The site on this target, a BlaI/MecI/CopY family transcriptional regulator from the PVC group, poses a mixed chemical problem. Exposed leucine and methionine side chains lie among small polar residues, arginines, lysines and glutamates, so a partner has to cover nonpolar surface while leaving nearby charges paired or solvated. All structures and effects on binding described here were computed, and none was measured.

Target sequence: MDRCEPDKLSRRERQIMDLLFENKELSALDVQERMEDAPGYSAVRTMLRLLEEKGHVTHRTSGRKYLYTPVQSRRSASRGAMRRLLNTFFDNSAEQAIASLLDISSGKLNPEEYGRLSALIEKAKRR

Starting design, an 88-residue minibinder: RPPTAREVVRMARRYYREFLRKVARGELEDYYGTLVFEDPRGVSFAFSLDGTAFAALDDEPDFMYRFRLRDGRVRLVRAGPEEDMRRR

A model of the two together, with the target as the first chain:
Amino acid sequence: MDRCEPDKLSRRERQIMDLLFENKELSALDVQERMEDAPGYSAVRTMLRLLEEKGHVTHRTSGRKYLYTPVQSRRSASRGAMRRLLNTFFDNSAEQAIASLLDISSGKLNPEEYGRLSALIEKAKRR
Amino acid sequence: RPPTAREVVRMARRYYREFLRKVARGELEDYYGTLVFEDPRGVSFAFSLDGTAFAALDDEPDFMYRFRLRDGRVRLVRAGPEEDMRRR
């Protein structure tokens, strides 16, 4: 966990990790097929092996192939991604980021969803 | 005719020099410590600034090479089935 530094991944490494978080489990071929500007199969294999060596992915065997998954929980990884987003585009302001998300979601949230968001805000205030 | 282990090591040394040049010049788009090279002979290399590198062959899908990178030098640590790269 603390040995993984998600913001220190190369562009291609981040691309692979995003695919793994999106799809939960992928073979090396699955990764190659989903990458934009995909490198050759052996290149994808070396990148996955290196990511595993660095502690970012693990695998299990399914028949004759490996299925790769992230070591870091999706919750932990999403926190890191959100931190980078806040820093890059919103001056580390949660208010600005939330305002942007609500603007993008304009008219797409139902009353139940607004209720759940309000409850989350109230819970956060008690922390 | 896939490259021999000696040929793969020679390739690794050549690409490591290029990796170091690119790192020193700051000319890499993804300069976060990893670079991949694809050789026309069907071998791919991934180098990391932490001193670890791997190579894989297009024609031998389960086979990998593991290298240690230190002080401008490349040393072959292991060559064999990919599962052996993880356990050792």
């Amino acid at each position: 966990m603390d040995r993984c530094e998600p913001d220190k991944l190369s562009r291609r490494e981040r691309q692979i990790m995003d695919l793994l978080f999106e799809n939960k489990e992928l073979s090396a071929l699955d990764v190659q097929e989903r990458m934009e500007d995909a490198p050759g199969y052996s290149a994808v294999r070396t990148m996955l092996r290196l990511l595993e060596e660095k502690g970012h992915v693990t695998h299990r065997t399914s028949g004759r192939k490996y299925l790769y998954t992230p070591v870091q929980s999706r919750r932990s990884a999403s926190r890191g991604a959100m931190r980078r987003l806040l820093n890059t585009f919103f001056d580390n302001s949660a208010e600005q980021a939330i305002a942007s998300l609500l603007d993008i979601s304009s008219g797409k949230l139902n009353p139940e969803e607004y209720g759940r968001l309000s409850a989350l805000i109230e819970k956060a205030k008690r922390r | 005719r896939p490259p021999t282990a000696r040929e793969v090591v020679r390739m690794a040394r050549r690409y490591y020099r290029e990796f170091l040049r690119k790192v020193a010049r700051g000319e890499l788009e993804d300069y976060y410590g990893t670079l991949v090279f694809e050789d026309p002979r069907g071998v791919s290399f991934a180098f990391s600034l932490d001193g670890t590198a791997f190579a894989a062959l297009d024609d031998e899908p389960d086979f990998m090479y593991r290298f240690r990178l230190r002080d401008g030098r490349v040393r072959l640590v292991r060559a064999g089935p990919e599962e052996d790269m993880r356990r050792r």

In the starting model, four binder strands lay across the target helix bearing S42, R45, T46, R49, L50 and E53. Binder loops reached target K8 to R11 on one side and target Y66 on the other. Each round edited the best design so far, called the parent.

## Round 1

Y32I+A56H+P61Y made a far poorer predicted binder than the starting design, with no reliable placement on the target. Binder Y32 had rested against target K8 and L9, A56 against target S42 and R45, and the P61 backbone had hydrogen-bonded to that arginine. Histidine may have crowded a space suited to alanine, and losing proline may have loosened the loop, but the effects could not be separated.

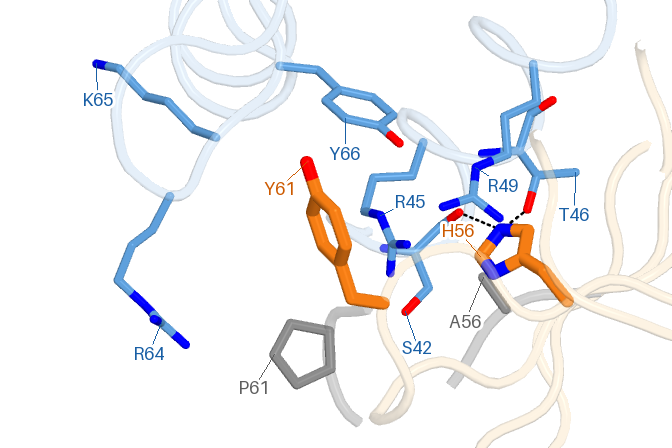
A56H and P61Y near target S42, R45 and R49, with old side chains in gray, new ones in orange and target residues in blue. Each close-up shows one of several predicted models, with close polar atoms joined by dashes; only those that persist from model to model count as bonds in the text.

## Round 2

With D30M+A55P, the design became a much poorer predicted binder and its docking was uncertain. Binder D30 had touched target S10, while A55 only grazed target T46. Proline lacks a backbone NH and fits badly within a sheet, so it may have disturbed the third strand, which carries binder F54 and A56.

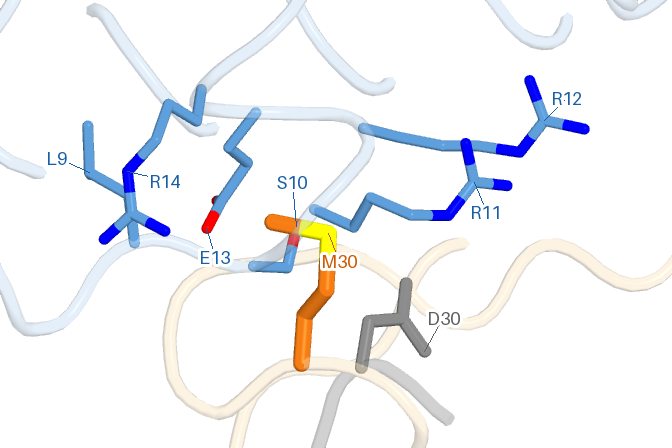
D30M, overlaid on the parent's pose, beside target S10, R11 and R12.

## Round 3

S44N+D58L+R86L also gave a far poorer predicted binder, without a dependable complex. Binder S44 and D58 had both hydrogen-bonded to target S42, and binder R86 had formed a salt bridge with target E52. Neither leucine side chain could replace those polar interactions, and asparagine may have been too large for the serine's place.

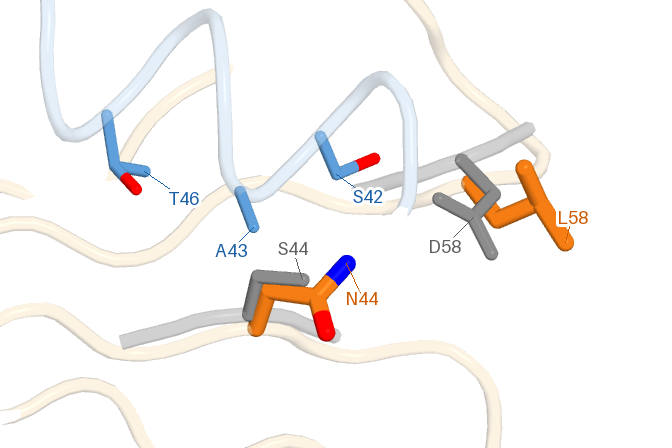
S44N and D58L around target S42, A43 and T46.

## Round 4

The D30L+S48F+R86L variant was a much poorer predicted binder, and no convincing pose emerged. Binder S48 had sat against target L50. Although phenylalanine suits leucine chemically, there may have been no room for a ring. The edits also removed the binder aspartate beside target S10 and the arginine paired with target E52.

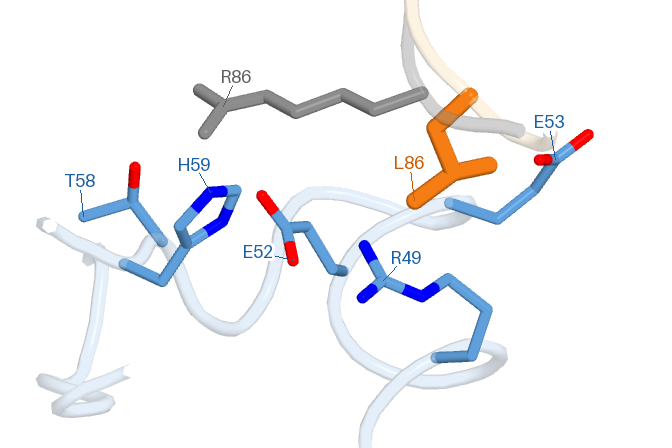
R86L near target R49, E52 and H59.

## Round 5

Y31D+T52I+E83I produced a better predicted binder and became the parent. Binder I52 kept the threonine's contact with target L50 and reached E53 as well. Binder I83 retained the backbone hydrogen bond to target Y66 and now also lay against that residue. Binder D31 brushed target S10, where the tyrosine had made no lasting contact.

Elsewhere, binder T34 gained target L50, while hydrogen bonds from binder S44 to target S42 and binder E82 to target Y68 were lost. Wider nonpolar coverage was a plausible source of the gain, though no edit was tested alone.

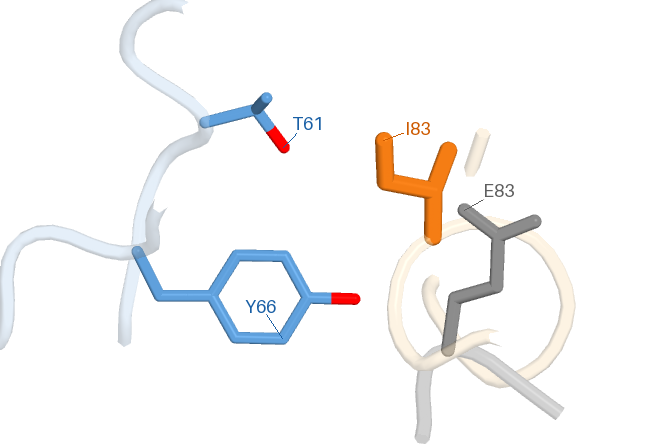
E83I beside target T61 and Y66.

## Round 6

A56E+M64I+R87M was a far poorer predicted binder than the new parent and could not be docked with confidence. Binder A56 had adjoined target S42 and R45, M64 had lain along target R45 and R49, and R87 had no regular partner. Glutamate might seem a match for target R45, but as with histidine in round 1, space may have been lacking. Branched isoleucine may also have followed the arginines less well than flexible methionine.

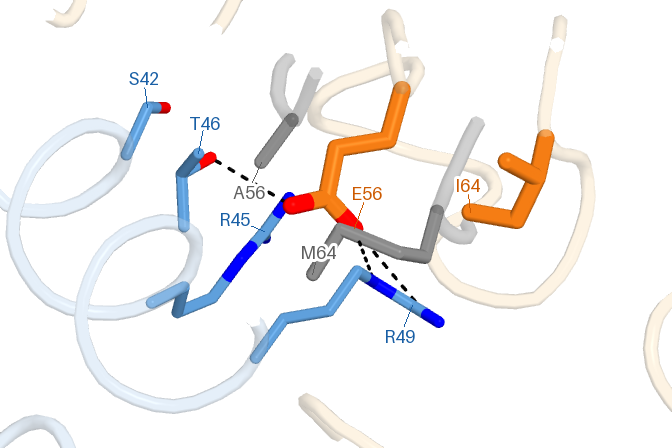
A56E and M64I facing target S42, R45 and R49.

## Round 7

S44A+I52R left the design about as good a predicted binder as the parent, which was retained. Binder A44 still touched target S42 and A43 but lost the hydrogen bond to the A43 backbone. Binder R52 met target L50 and E53 as isoleucine had, presumably through its aliphatic stem. Unless the edits offset each other, neither the hydroxyl nor the isoleucine was essential.

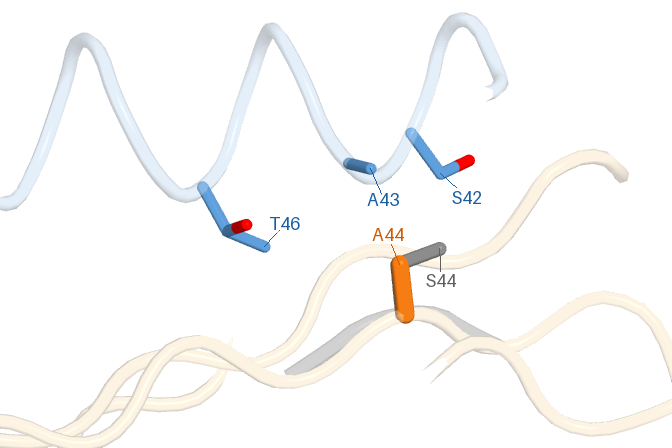
S44A next to target S42, A43 and T46.

## Round 8

A poorer predicted binder resulted from A55I+R87K. Binder position 55 remained at the margin of target T46, and position 87 stayed without a consistent contact. Neighboring binder A56, however, lost its contact with target R45. The bulkier isoleucine may have shifted the strand, although the contacts offered little further explanation.

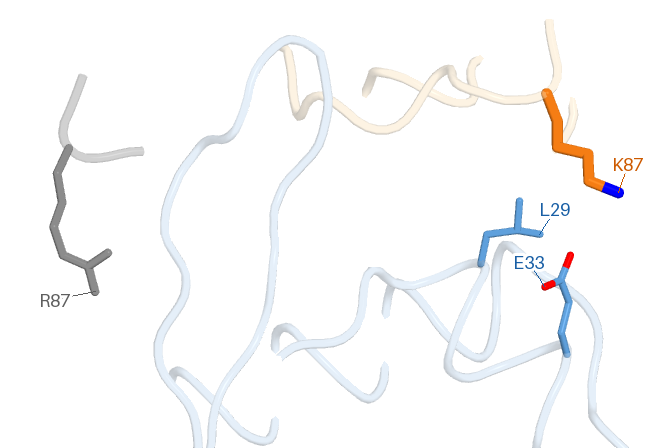
R87K with target L29 and E33, the parent being overlaid on the variant's pose.

## Round 9

D58I+R88L yielded a far poorer predicted binder with no trustworthy pose. Binder D58 had hydrogen-bonded to target S42 through both side chain and backbone, whereas R88 had no stable contact. Together with round 3, this suggested that a nonpolar side chain at binder position 58 leaves the target serine without a useful partner.

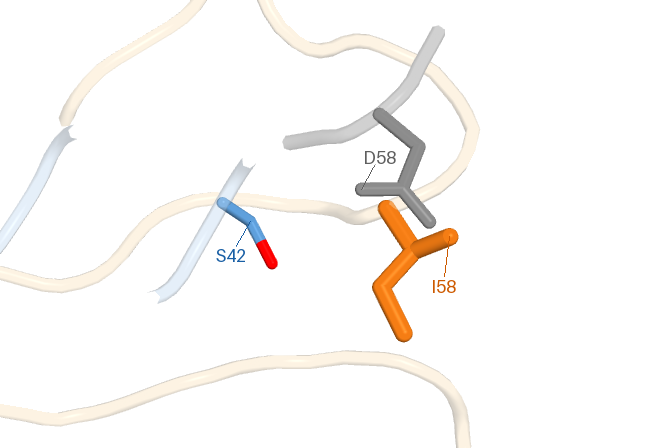
D58I beside target S42.

## Round 10

The conservative pair D30E+R86K was neither a better nor a poorer predicted binder, and the parent stayed. Binder D30 had made a main-chain hydrogen bond with target R11, while E30 only skimmed target S10 and R11. Binder K86 lost the arginine's faint contacts with target H59 and Y66. Other contacts moved too, including the loss of the salt bridge from binder E82 to target R45, which suggested some tolerance at the interface edges.

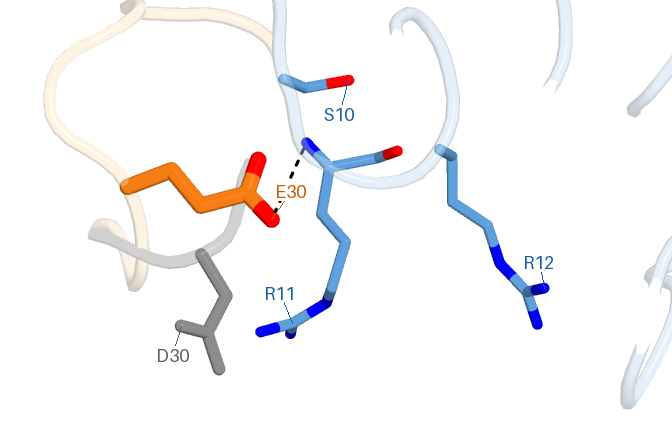
D30E alongside target S10, R11 and R12.

## Round 11

S48A+R86L+R88L made a poorer predicted binder. Binder A48 touched target L50 as serine had, L86 traded glancing contacts with target H59 and Y66 for one with R64, and L88 found no partner. These small differences did not explain the decline, though removing two arginines changed the charge of the binder's tail. The variant did show that R86L was compatible with a defined pose in this parent.

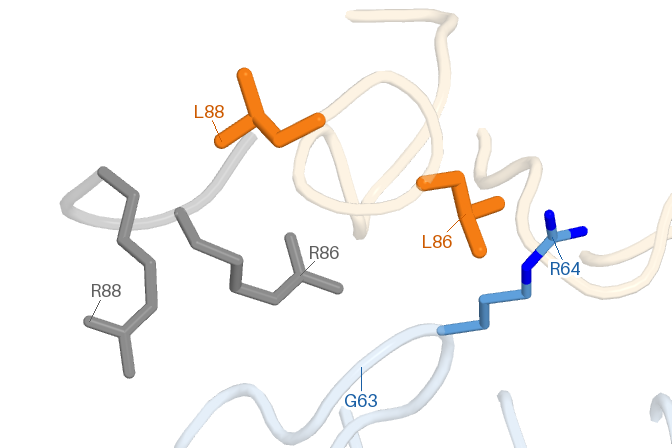
R86L and R88L near target G63 and R64, with the parent superposed on the variant's pose.

## Round 12

After F54D+A55P+P61E, the design was a much poorer predicted binder, and its position on the target was unresolved. Binder F54 had spanned target T46, R49, L50 and E53. Aspartate removed that broad cover and would bring a negative charge near target L50 and E53. Proline again interrupted the strand, and the binder loop that hydrogen-bonded to target R45 lost its own proline, so several causes were possible.

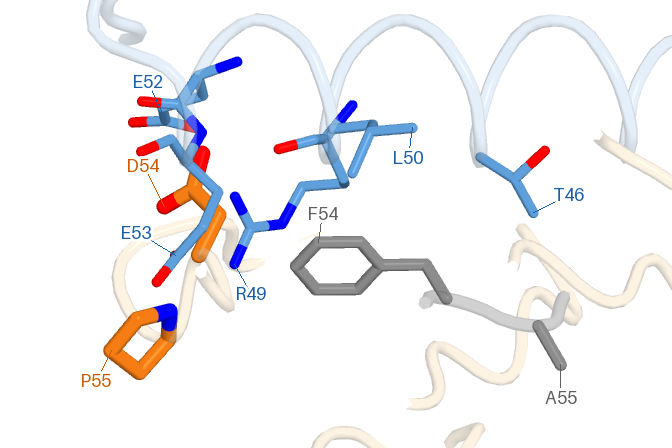
F54D and A55P, placed on the parent's pose, opposite target T46, R49, L50 and E53.

## Round 13

E38Y+F54E+L57D likewise gave a far poorer predicted binder that lacked a credible docking. Binder E38 had hydrogen-bonded to the backbone of target G40 and touched A43, while L57 was only marginally near target S42 and R45. Tyrosine probably could not reproduce the carboxylate's geometry. Glutamate at binder position 54, despite the nearby target R49, would cover the helix less well than a ring.

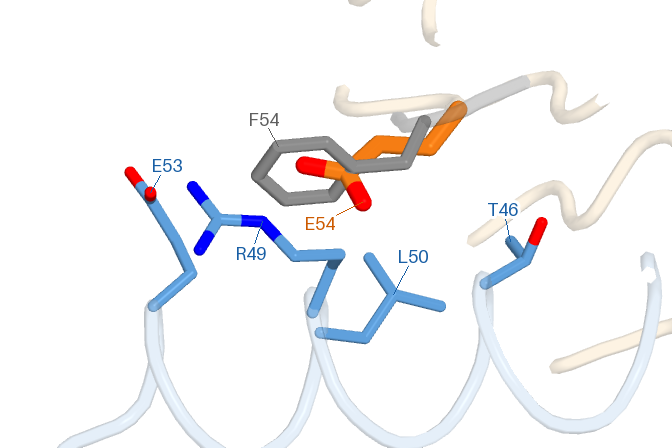
F54E opposite target T46, R49, L50 and E53.

## Round 14

The combination E38K+S48T+R88H was a far poorer predicted binder, with no well-defined complex. Lysine cannot accept the hydrogen bond that the backbone of target G40 presumably donated to binder E38. Threonine added a branch at binder position 48, beside target L50, while position 88 had been free of regular contacts. Loss of the glutamate was a plausible cause shared with round 13, but was never isolated.

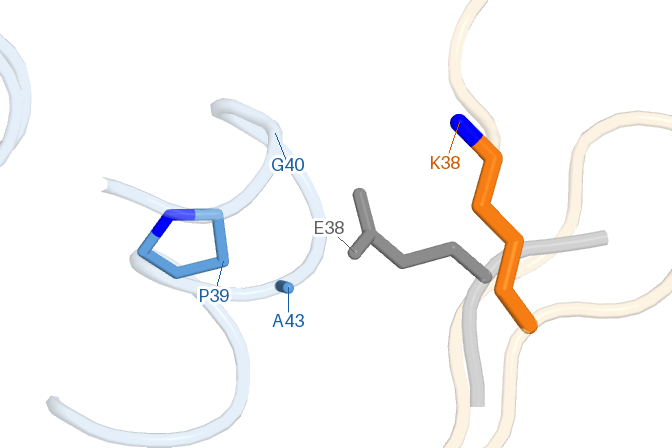
E38K near target P39, G40 and A43.

## Round 15

A46V+D71R gave a better predicted binder and replaced the parent. Binder A46 had touched target T46, and valine extended that contact to L50. Binder position 71 made no persistent contact before or after, and the hydrogen bond from binder T34 to target K54 disappeared. Valine favors strands and probably filled a small nonpolar gap, although an indirect contribution from the charge reversal could not be excluded.

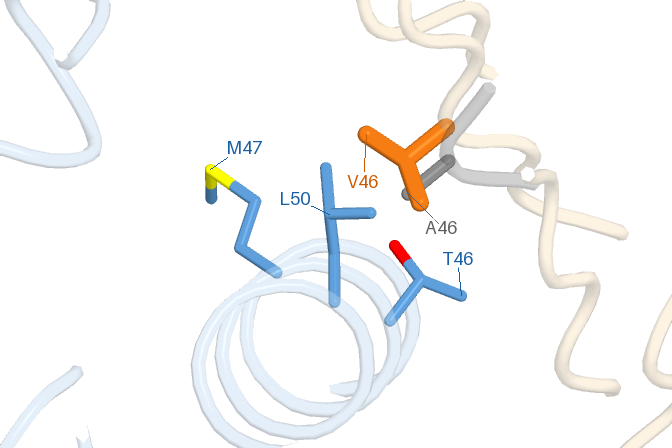
A46V against target T46, M47 and L50.

## Round 16

F54S+P61W+M85V turned that parent into a much poorer predicted binder with no secure pose. Serine removed the binder ring over target T46, R49, L50 and E53, tryptophan replaced the binder proline near target R45, and valine shortened a side chain that had leaned on target Y66. Acidic and neutral replacements of binder F54 had now fared alike, consistent with a need for its nonpolar surface, though other edits always accompanied them.

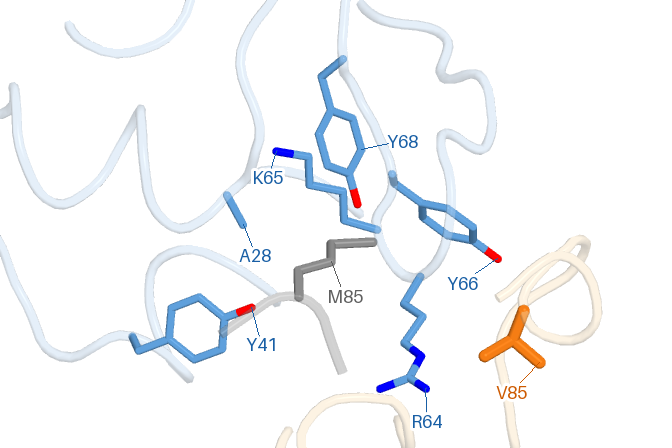
M85V, laid onto the parent's pose, near target R64, K65 and Y66.

## Round 17

R66A+E82S+R86Y was a better predicted binder and was carried forward. Binder A66 gave up the arginine's salt bridge with target E53. Binder S82 exchanged the glutamate's salt bridges with target R45 and R49 for a hydrogen bond and close contact with target Y66. Position 86 of the binder had no consistent partner either way.

Across the interface, binder D31 gained a hydrogen bond to the target R11 backbone and binder S44 regained its bond to target S42, while binder F54 and M64 left target T46. The salt bridges were apparently dispensable, and a small resettling of the binder may explain the gain.

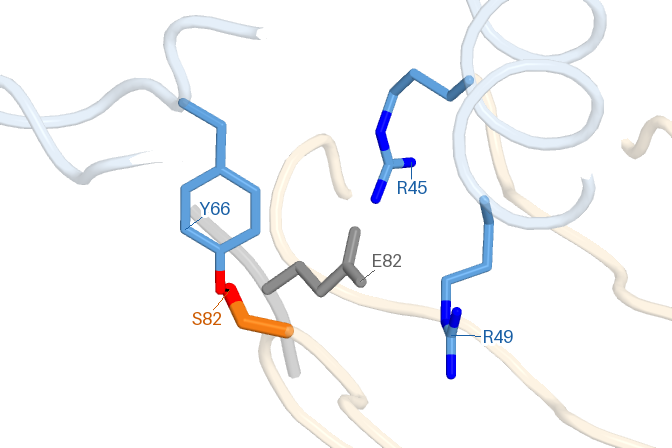
E82S among target R45, R49 and Y66.

## The resulting design

The round 17 variant was the best overall, a far better predicted binder than the start, with a confidently modelled interface. It carried Y31D+A46V+T52I+R66A+D71R+E82S+E83I+R86Y.

Final sequence: RPPTAREVVRMARRYYREFLRKVARGELEDDYGTLVFEDPRGVSFVFSLDGIAFAALDDEPDFMYAFRLRRGRVRLVRAGPSIDMYRR

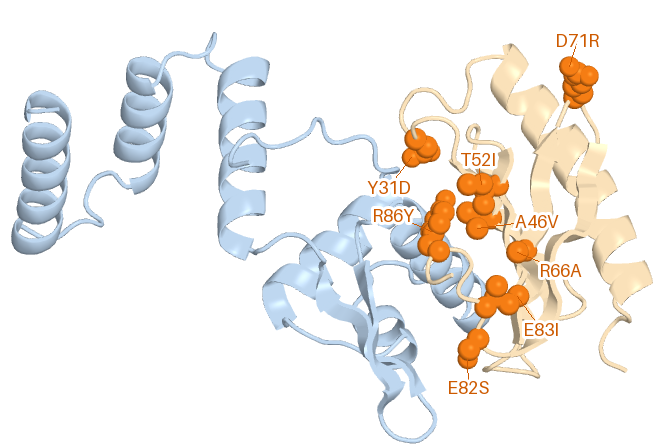
The final complex, with the target in pale blue, the binder in pale orange and side chains that differ from the start as orange spheres.

The predictions favored a binder sheet that covered the target helix with closely fitted nonpolar side chains: aromatic F54 over target R49, L50 and E53, V46 against target T46 and L50, V36 on target M47, and M64 along target R45 and R49. Small residues were favored at binder positions 44, 48, 55 and 56, while position 52 accepted isoleucine or arginine.

Around this core, the models favored polar groups with specific partners: binder E38 at the target G40 backbone, D58 at target S42, D31 at target R11 and S82 at target Y66. Binder Y32 covered target K8 and L9, and the backbones of binder P61 and F63 held target R45.

Because edits came in groups, these preferences remain inferences. The predictions argued against proline in the third strand, bulk at the small positions, and replacing binder E38, F54, D58 or P61 with unlike residues. They gave little reason to preserve peripheral salt bridges for their own sake.